Engineer: The target is a MerR HTH family regulatory protein from Synechococcales: MADDLLIPDDDEGCTVALEELLAASGLGHEEVIELVQFGVFRCAQHAPVWTFHVHTVSLARRAARLRDDFGLNVSGMALALTYLERIEALEGRLRELESQLPR

The starting binder is an antibody Fv: VH: EVQLLESGGGLVQPGGSLRLSCAASGFIFSRFAMSWVRQAPGKGLEWVSAISGEDGSTYYADSVKGRFTISRDNSKNTLYLQMNSLRAEDTAVYYCAKDILKTIGFGFWGQGTLVTVSS VL: DIVMTQSPDSLAVSLGERATINCKSSQSLKYGSSSTQYLAWYQQKPGQPPKLLIYWAKYRLSGVPDRFSGSGSGTDFTLTISSLQAEDVAVYYCQQILSDPSTFGQGTKVEIK

The predicted pose of the binder on its target:
Amino acid sequence: MADDLLIPDDDEGCTVALEELLAASGLGHEEVIELVQFGVFRCAQHAPVWTFHVHTVSLARRAARLRDDFGLNVSGMALALTYLERIEALEGRLRELESQLPR
Amino acid sequence: EVQLLESGGGLVQPGGSLRLSCAASGFIFSRFAMSWVRQAPGKGLEWVSAISGEDGSTYYADSVKGRFTISRDNSKNTLYLQMNSLRAEDTAVYYCAKDILKTIGFGFWGQGTLVTVSS
Amino acid sequence: DIVMTQSPDSLAVSLGERATINCKSSQSLKYGSSSTQYLAWYQQKPGQPPKLLIYWAKYRLSGVPDRFSGSGSGTDFTLTISSLQAEDVAVYYCQQILSDPSTFGQGTKVEIK
Repeated sequence: MADDLLIPDDDEGCTVALEELLAASGLGHEEVIELVQFGVFRCAQHAPVWTFHVHTVSLARRAARLRDDFGLNVSGMALALTYLERIEALEGRLRELESQLPR
Repeated sequence: EVQLLESGGGLVQPGGSLRLSCAASGFIFSRFAMSWVRQAPGKGLEWVSAISGEDGSTYYADSVKGRFTISRDNSKNTLYLQMNSLRAEDTAVYYCAKDILKTIGFGFWGQGTLVTVSS
Repeated sequence: DIVMTQSPDSLAVSLGERATINCKSSQSLKYGSSSTQYLAWYQQKPGQPPKLLIYWAKYRLSGVPDRFSGSGSGTDFTLTISSLQAEDVAVYYCQQILSDPSTFGQGTKVEIK
């Protein structure tokens, strides 16, 4: 795969329902709705219930910590998560490139 | 900010055709289902058609099935409704609408475009 | 299809008084064991597109004034405006969002008496 891709998995692989996401993270459903609207969370809607890729659990836990530790509102959580994910992606690419160096 | 802008409405004779467009911005267009909802003058709301964001599945009200075709161009953030074999009862304001999420409802609407089907 | 029936068709209420709009569905709007009620309320002012007010029967969207509230479960639902303001003159629609095709009530026109 060209990068490692990662799989940008909105409805592939392991998923969790909304109720599980709320219980595991401590977010309220209104916060989750807003994070989906900001494009931070991806939600599959194949039935009346909403499902999320398992990676969203870790994002949601981070969002709750940012809210609790820094007092961020949902837009602040969205901004922070966007850049944290970008940083992690860049760090992953850096490690991959370093493994390709000669020797 | 989500913005939806319809265009393409106008006067058309029965049996004619018209194509509506909806330019979308302020969200990741490809991730969300989009719908057309219409409202005949002085009447209530009627859902017309929807297209899924991820797999492109299309859905139609019985009143338009076989005559209307919904489509989207994710590279241009544009939703379309091709309307063929138009009838007087298709006269309405046509709204482009976006769900917030499937079971919550249409949180975002365009201003609408008027289609008049008249001899 | 799930049929949505609103009552009354039109309602005249004095400024500052309570307005109550009913919506009845032909089927329960619950899914499975969840307590969630898949019903939305919309406001449409003359010359404007509809505006979503209430989702899941009882939750106000951000920016919707506190005087709007939704209640009910199963097949019987109510939108209440606790103190009618001049800007609340509109047609109100309920919508079921449980099953496709999603369907709307016929609308209730609210006017100032």

Where do they meet?

Analyst: Numbering each chain sequentially, the heavy-chain CDR-H3 loop lies across target helix residues I33, V36 and Q37 and strand residues Q45 and W50. Light-chain aromatics cover target H29 and P48. All structures and outcomes here are computed predictions, not measurements.

Engineer: Does heavy-chain L101I+T103M with light-chain Y55S outperform the start?

Analyst: No, it is predicted to underperform badly, with no reliable pose. The substitutions disturb heavy-chain L101's packing against target I33, V36 and W50, heavy-chain T103's hydrogen bond to target W50, and light-chain Y55's bond to target H29. Any could be responsible.

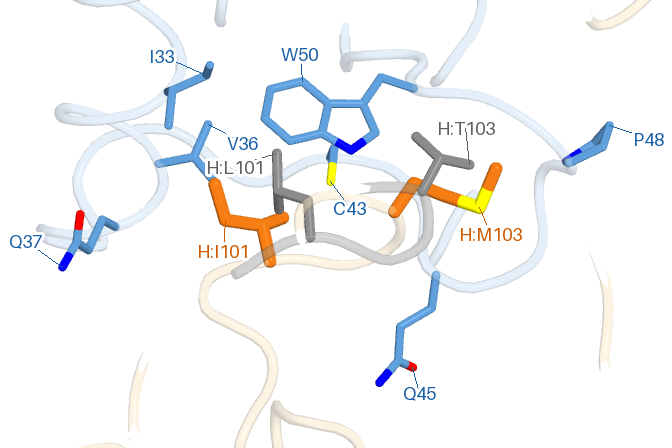
Heavy-chain L101I+T103M near target I33, V36 and W50, with old side chains gray, new ones orange and target residues blue. These views use one predicted model apiece and draw its polar contacts as dashes; the text follows the consensus of the predictions, so the two can differ.

Engineer: Does heavy-chain F32Y with light-chain T36I improve affinity?

Analyst: Yes, predicted affinity improves, making this the working design. The tyrosine only brushes target V36, where phenylalanine packed, and the isoleucine just reaches target L18 and E19. The benefit may lie in a shifted pose, with new hydrogen bonds from light-chain S35 to target E19 and heavy-chain K102 to target Q45's backbone.

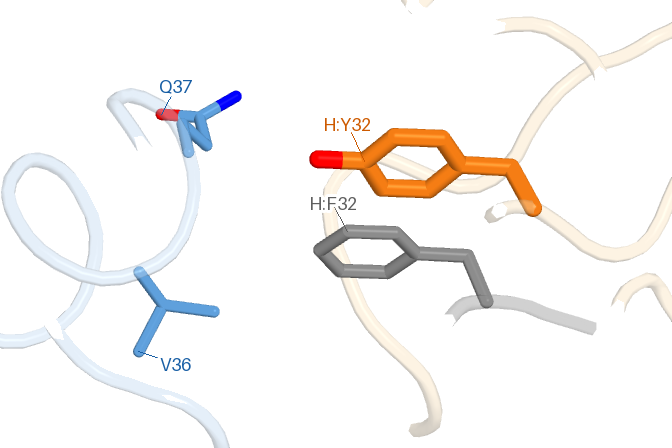
Heavy-chain F32Y beside target V36 and Q37.

Engineer: True or false: heavy-chain I100V with light-chain S34V+S35Y weakens binding.

Analyst: True, modelled binding is far weaker. Heavy-chain position 100 stays marginal. Light-chain Y35 trades serine's hydrogen bonds to target E19 for packing, although light-chain V34's backbone now bonds that glutamate. The pose moves, and heavy-chain K102 loses its backbone bond to target Q45, possibly a costly exchange.

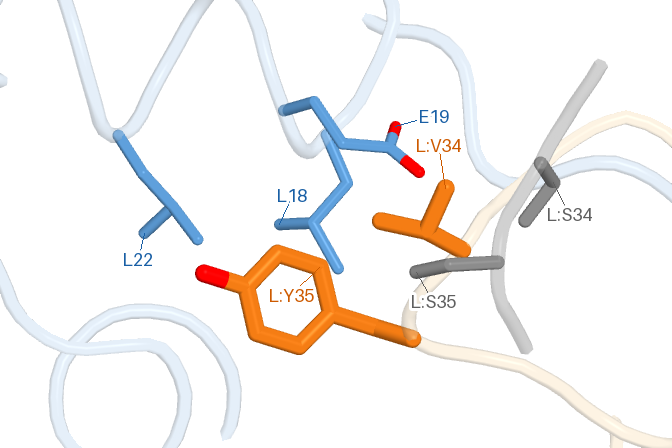
Light-chain S34V+S35Y near target L18, E19 and L22, with the old binder overlaid on the new pose.

Engineer: With light-chain S35A+R60A+L98F, does the binder become less sticky?

Analyst: Yes, it is expected to be less sticky. Light-chain A35 has no hydroxyl, and both bonds to target E19 vanish, as does position 60's faint contact with target E30. Phenylalanine meets target P48 as leucine did. Heavy-chain K102 also loses its bonds to target Q45, so missing polar contacts may explain the decline.

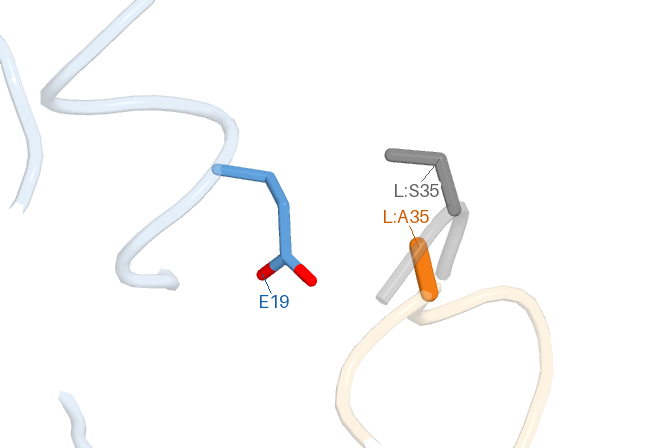
Light-chain S35A beside target E19.

Engineer: Is light-chain I36E+Y55K+R60N an improvement?

Analyst: No, it is a large predicted step backward, with no dependable pose. Lysine replaces a ring resting on target H29 and I33, glutamate brings like charge near target E19, and the arginine near target E30 goes. Each could contribute.

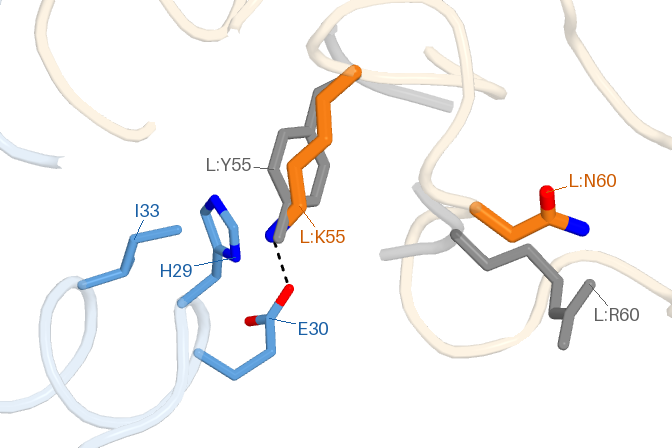
Light-chain Y55K+R60N near target H29, E30 and I33.

Engineer: Would heavy-chain K102T with light-chain D100Y leave binding unaffected?

Analyst: No, computed binding drops. Threonine keeps the backbone bond to target W50 but loses lysine's bonds and packing with target Q45. New bonds from heavy-chain T103 to target P48 and W50 apparently cannot compensate, and the tyrosine finds no lasting contact.

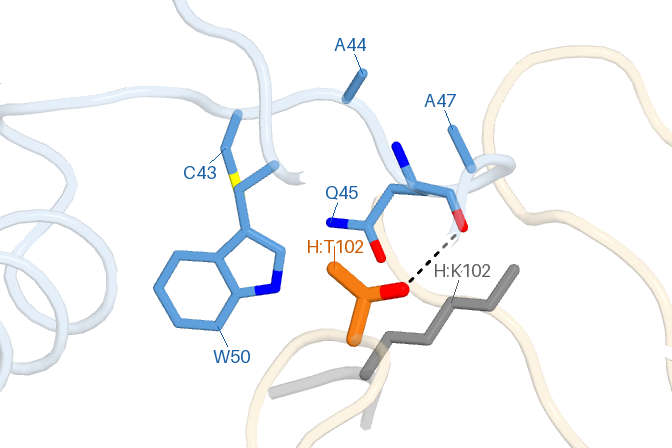
Heavy-chain K102T near target Q45 and W50.

Engineer: Does heavy-chain K102Q+I104P outperform the working design?

Analyst: No, it is predicted to fall far short, and its placement is uncertain. The lysine bonded target Q45 and W50, while the isoleucine covered target I33 and W50. Proline restricts the backbone and may distort this loop, though its effect is not isolated.

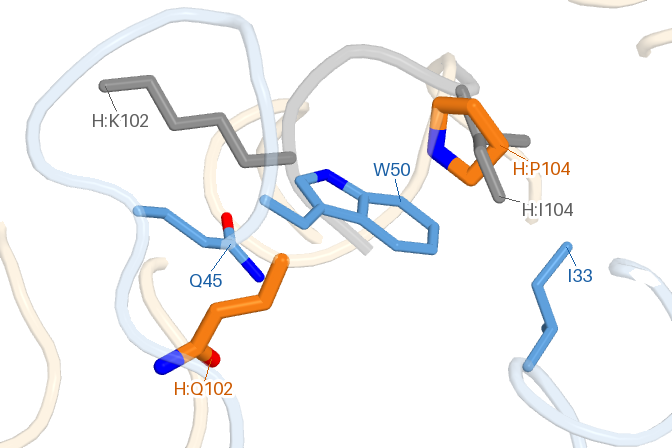
Heavy-chain K102Q+I104P overlaid on the earlier pose, near target I33, Q45 and W50.

Engineer: Does heavy-chain K102S+T103G with light-chain D100Y improve affinity?

Analyst: Yes, modelled affinity improves, and this becomes the working design. In a shifted pose, serine keeps both backbone bonds to target Q45 and W50, bonds Q45 through its hydroxyl, and packs against target A47. Glycine gives up most contact with target P48, while tyrosine grazes A47. Glycine's flexibility may help the loop settle along the strand.

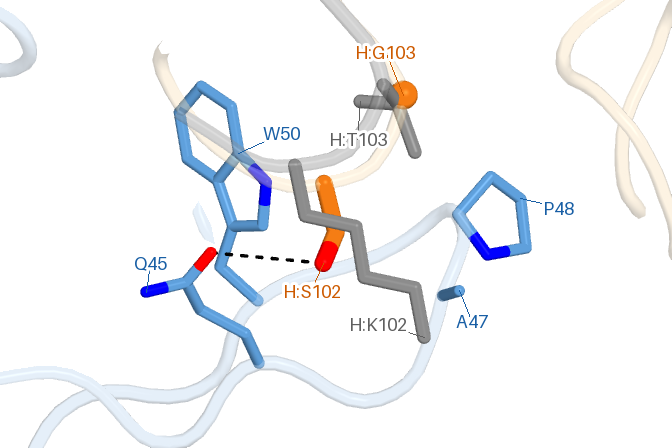
Heavy-chain K102S+T103G near target Q45, A47, P48 and W50.

Engineer: True or false: heavy-chain S102T with light-chain I97V+S99Q weakens binding.

Analyst: False; predicted binding improves, and all three carry forward. Threonine keeps both backbone bonds and swaps serine's side-chain bond to target Q45 for packing. Light-chain position 97 still skims target P48, position 99 stays clear, and heavy-chain R31 gains packing against target R42. Threonine lost Q45 in the earlier candidate, so its fit may depend on the neighboring glycine.

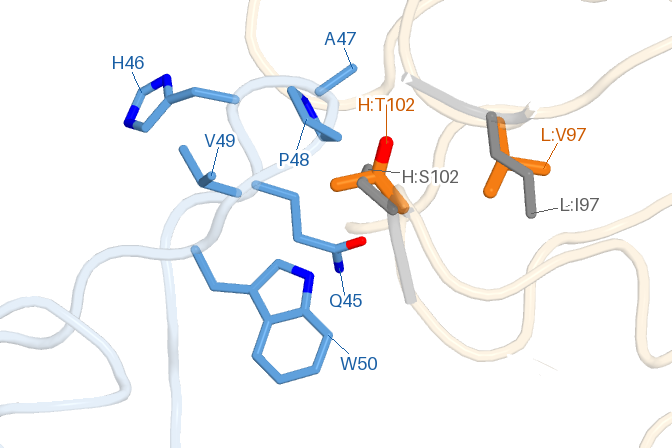
Heavy-chain S102T and light-chain I97V near target Q45, A47, P48 and W50.

Engineer: Does heavy-chain L101Y with light-chain Y31D+V97P make it less sticky?

Analyst: Yes, far less sticky in the prediction, with no trustworthy pose. Tyrosine may crowd leucine's place among target I33, V36 and W50. Aspartate removes a ring from target P48 and V49, and proline could bend CDR-L3.

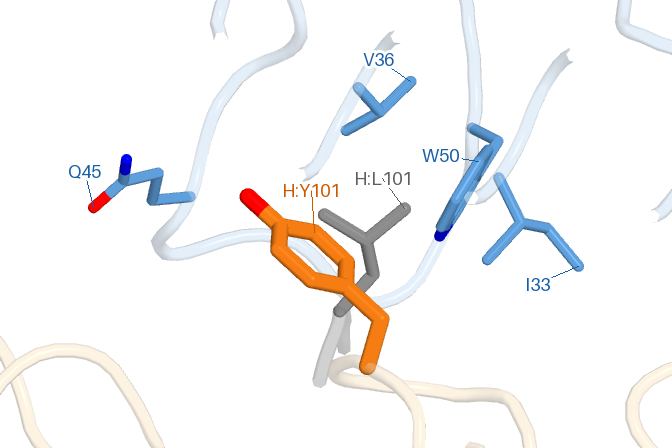
Heavy-chain L101Y among target I33, V36, Q45 and W50.

Engineer: Is heavy-chain A33D with light-chain S34I+S35T an improvement?

Analyst: No, it is predicted to be on par, so the working design stays. Isoleucine loses serine's bond to target E19, aspartate just reaches target Q45, and threonine makes no stable contact. New contacts from heavy-chain E54 to target Q45 and H46 may offset the loss.

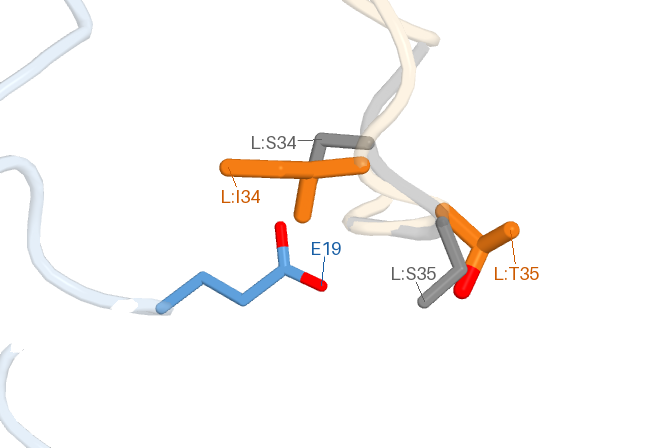
Light-chain S34I+S35T near target E19.

Engineer: Would just heavy-chain A33D with light-chain S34I leave binding unaffected?

Analyst: Yes, computed binding is essentially unaffected, and neither is kept. Isoleucine rests against target E19, light-chain S33 takes over the hydrogen bond, and the heavy-chain E54 contacts recur. Light-chain S35T therefore seems to matter little here.

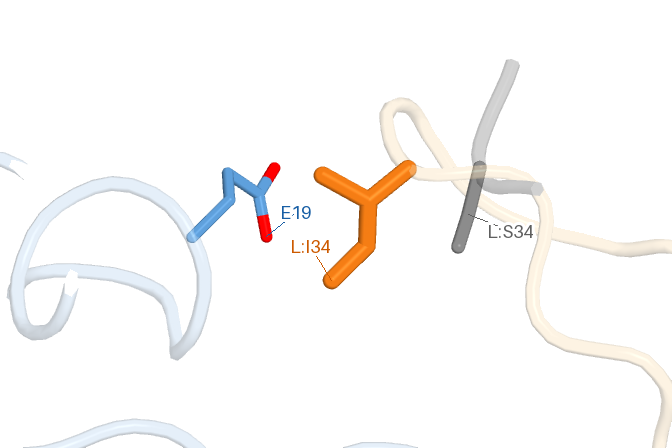
Light-chain S34I beside target E19, with the old binder overlaid on the new pose.

Engineer: Does heavy-chain R31D+G103L with light-chain Y38W outperform the working design?

Analyst: No, it is expected to underperform severely, without a clear pose. Aspartate removes a like-charge pairing with target R42, but the arginine also packed there. Leucine and tryptophan both add bulk near target P48 and might crowd it.

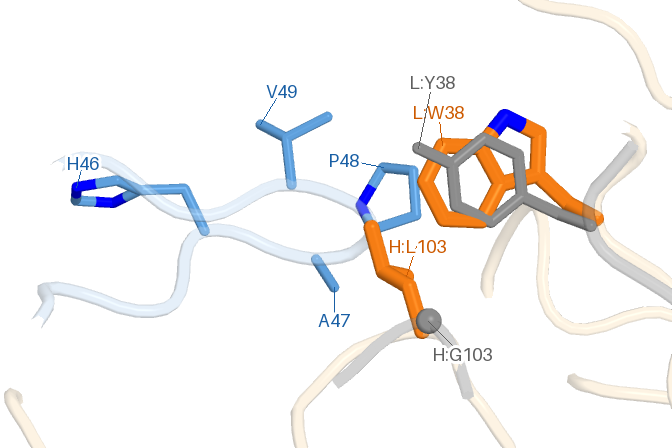
Heavy-chain G103L and light-chain Y38W overlaid on the earlier pose, near target A47, P48 and V49.

Engineer: Does heavy-chain R31Q with light-chain Y31W+W56M improve affinity?

Analyst: No, predicted affinity drops sharply, leaving the pose unresolved. Three packing sites change together: arginine on target R42, tyrosine on target P48 and V49, and tryptophan on target H29 and W50. Methionine may be a poor replacement for that broad ring.

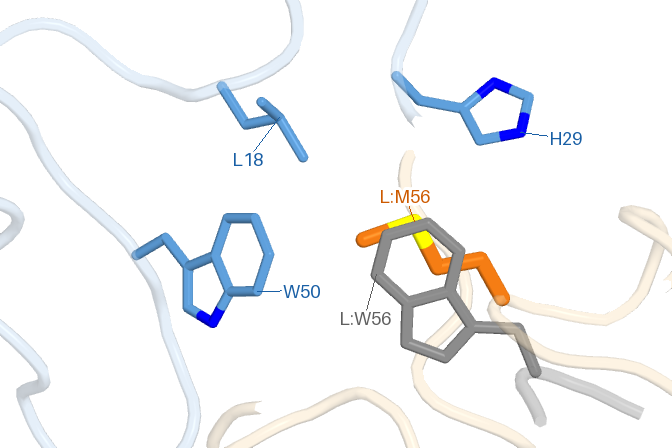
Light-chain W56M near target L18, H29 and W50.

Engineer: True or false: heavy-chain T102F+G103W with light-chain Y31Q weakens binding.

Analyst: True, it is modelled to bind less well. Tryptophan adds packing and hydrogen bonds along the target's Q45 to P48 stretch, and glutamine still covers target P48 and V49. However, phenylalanine loses threonine's backbone bond to target Q45, which may outweigh those additions.

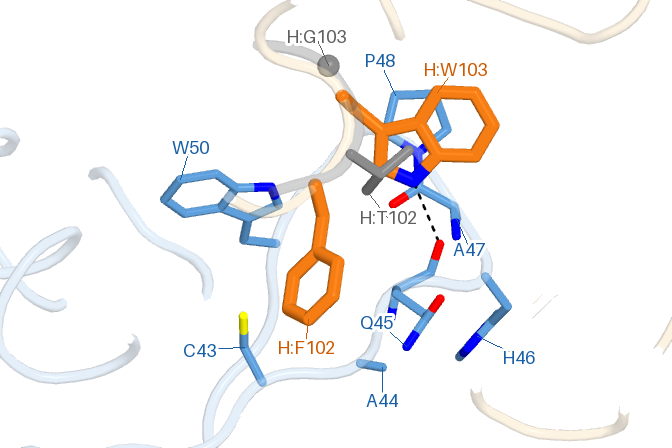
Heavy-chain T102F+G103W near target Q45, A47, P48 and W50.

Engineer: Does heavy-chain F106L with light-chain K30R make it less sticky?

Analyst: No, it is predicted to be about equally sticky, and the working design stands. Neither position consistently touches the target before or after.

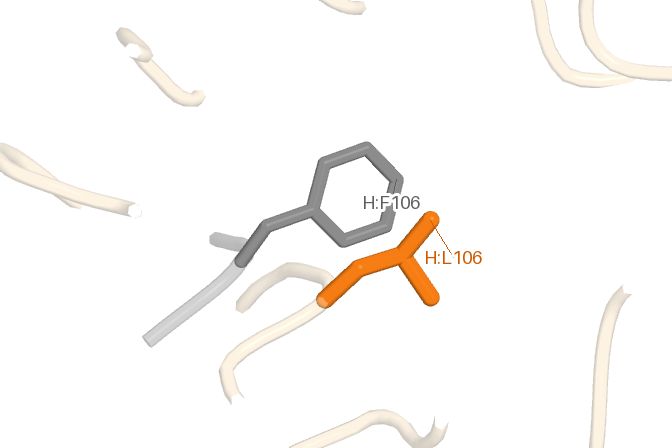
Heavy-chain F106L, with no target residue close enough to draw.

Engineer: Which design is best overall?

Analyst: The one carrying heavy-chain F32Y+K102T+T103G and light-chain T36I+I97V+S99Q+D100Y. Its interface is confidently modelled, and its predicted binding is far better than the start's.

Its sequence is: VH: EVQLLESGGGLVQPGGSLRLSCAASGFIFSRYAMSWVRQAPGKGLEWVSAISGEDGSTYYADSVKGRFTISRDNSKNTLYLQMNSLRAEDTAVYYCAKDILTGIGFGFWGQGTLVTVSS VL: DIVMTQSPDSLAVSLGERATINCKSSQSLKYGSSSIQYLAWYQQKPGQPPKLLIYWAKYRLSGVPDRFSGSGSGTDFTLTISSLQAEDVAVYYCQQVLQYPSTFGQGTKVEIK

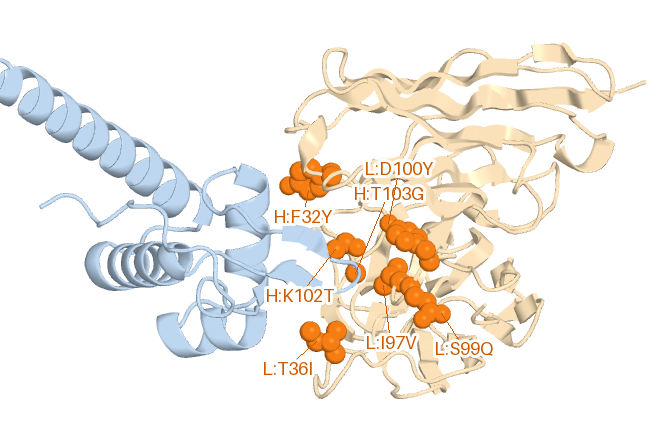
The final complex, with the target pale blue, the binder pale orange and side chains differing from the start as orange spheres.

Engineer: What does this target want from a binder?

Analyst: The predictions favor aliphatic heavy-chain L101 and I104 against target I33 and W50, and a small hydroxyl residue at heavy-chain 102, followed by glycine, with its backbone bonded to target Q45 and W50. They also favor aromatics: light-chain Y31 and Y38 on target P48, and light-chain Y55, W56 and Y59 around target H29. A CDR-L1 hydrogen bond to target E19 looks useful but replaceable.

They disfavor losing the backbone bond to target Q45, even for extra packing, and candidates that replace those aliphatic or aromatic residues or put proline into the CDR3 loops. Because the substitutions come in groups, each single-position preference remains an inference.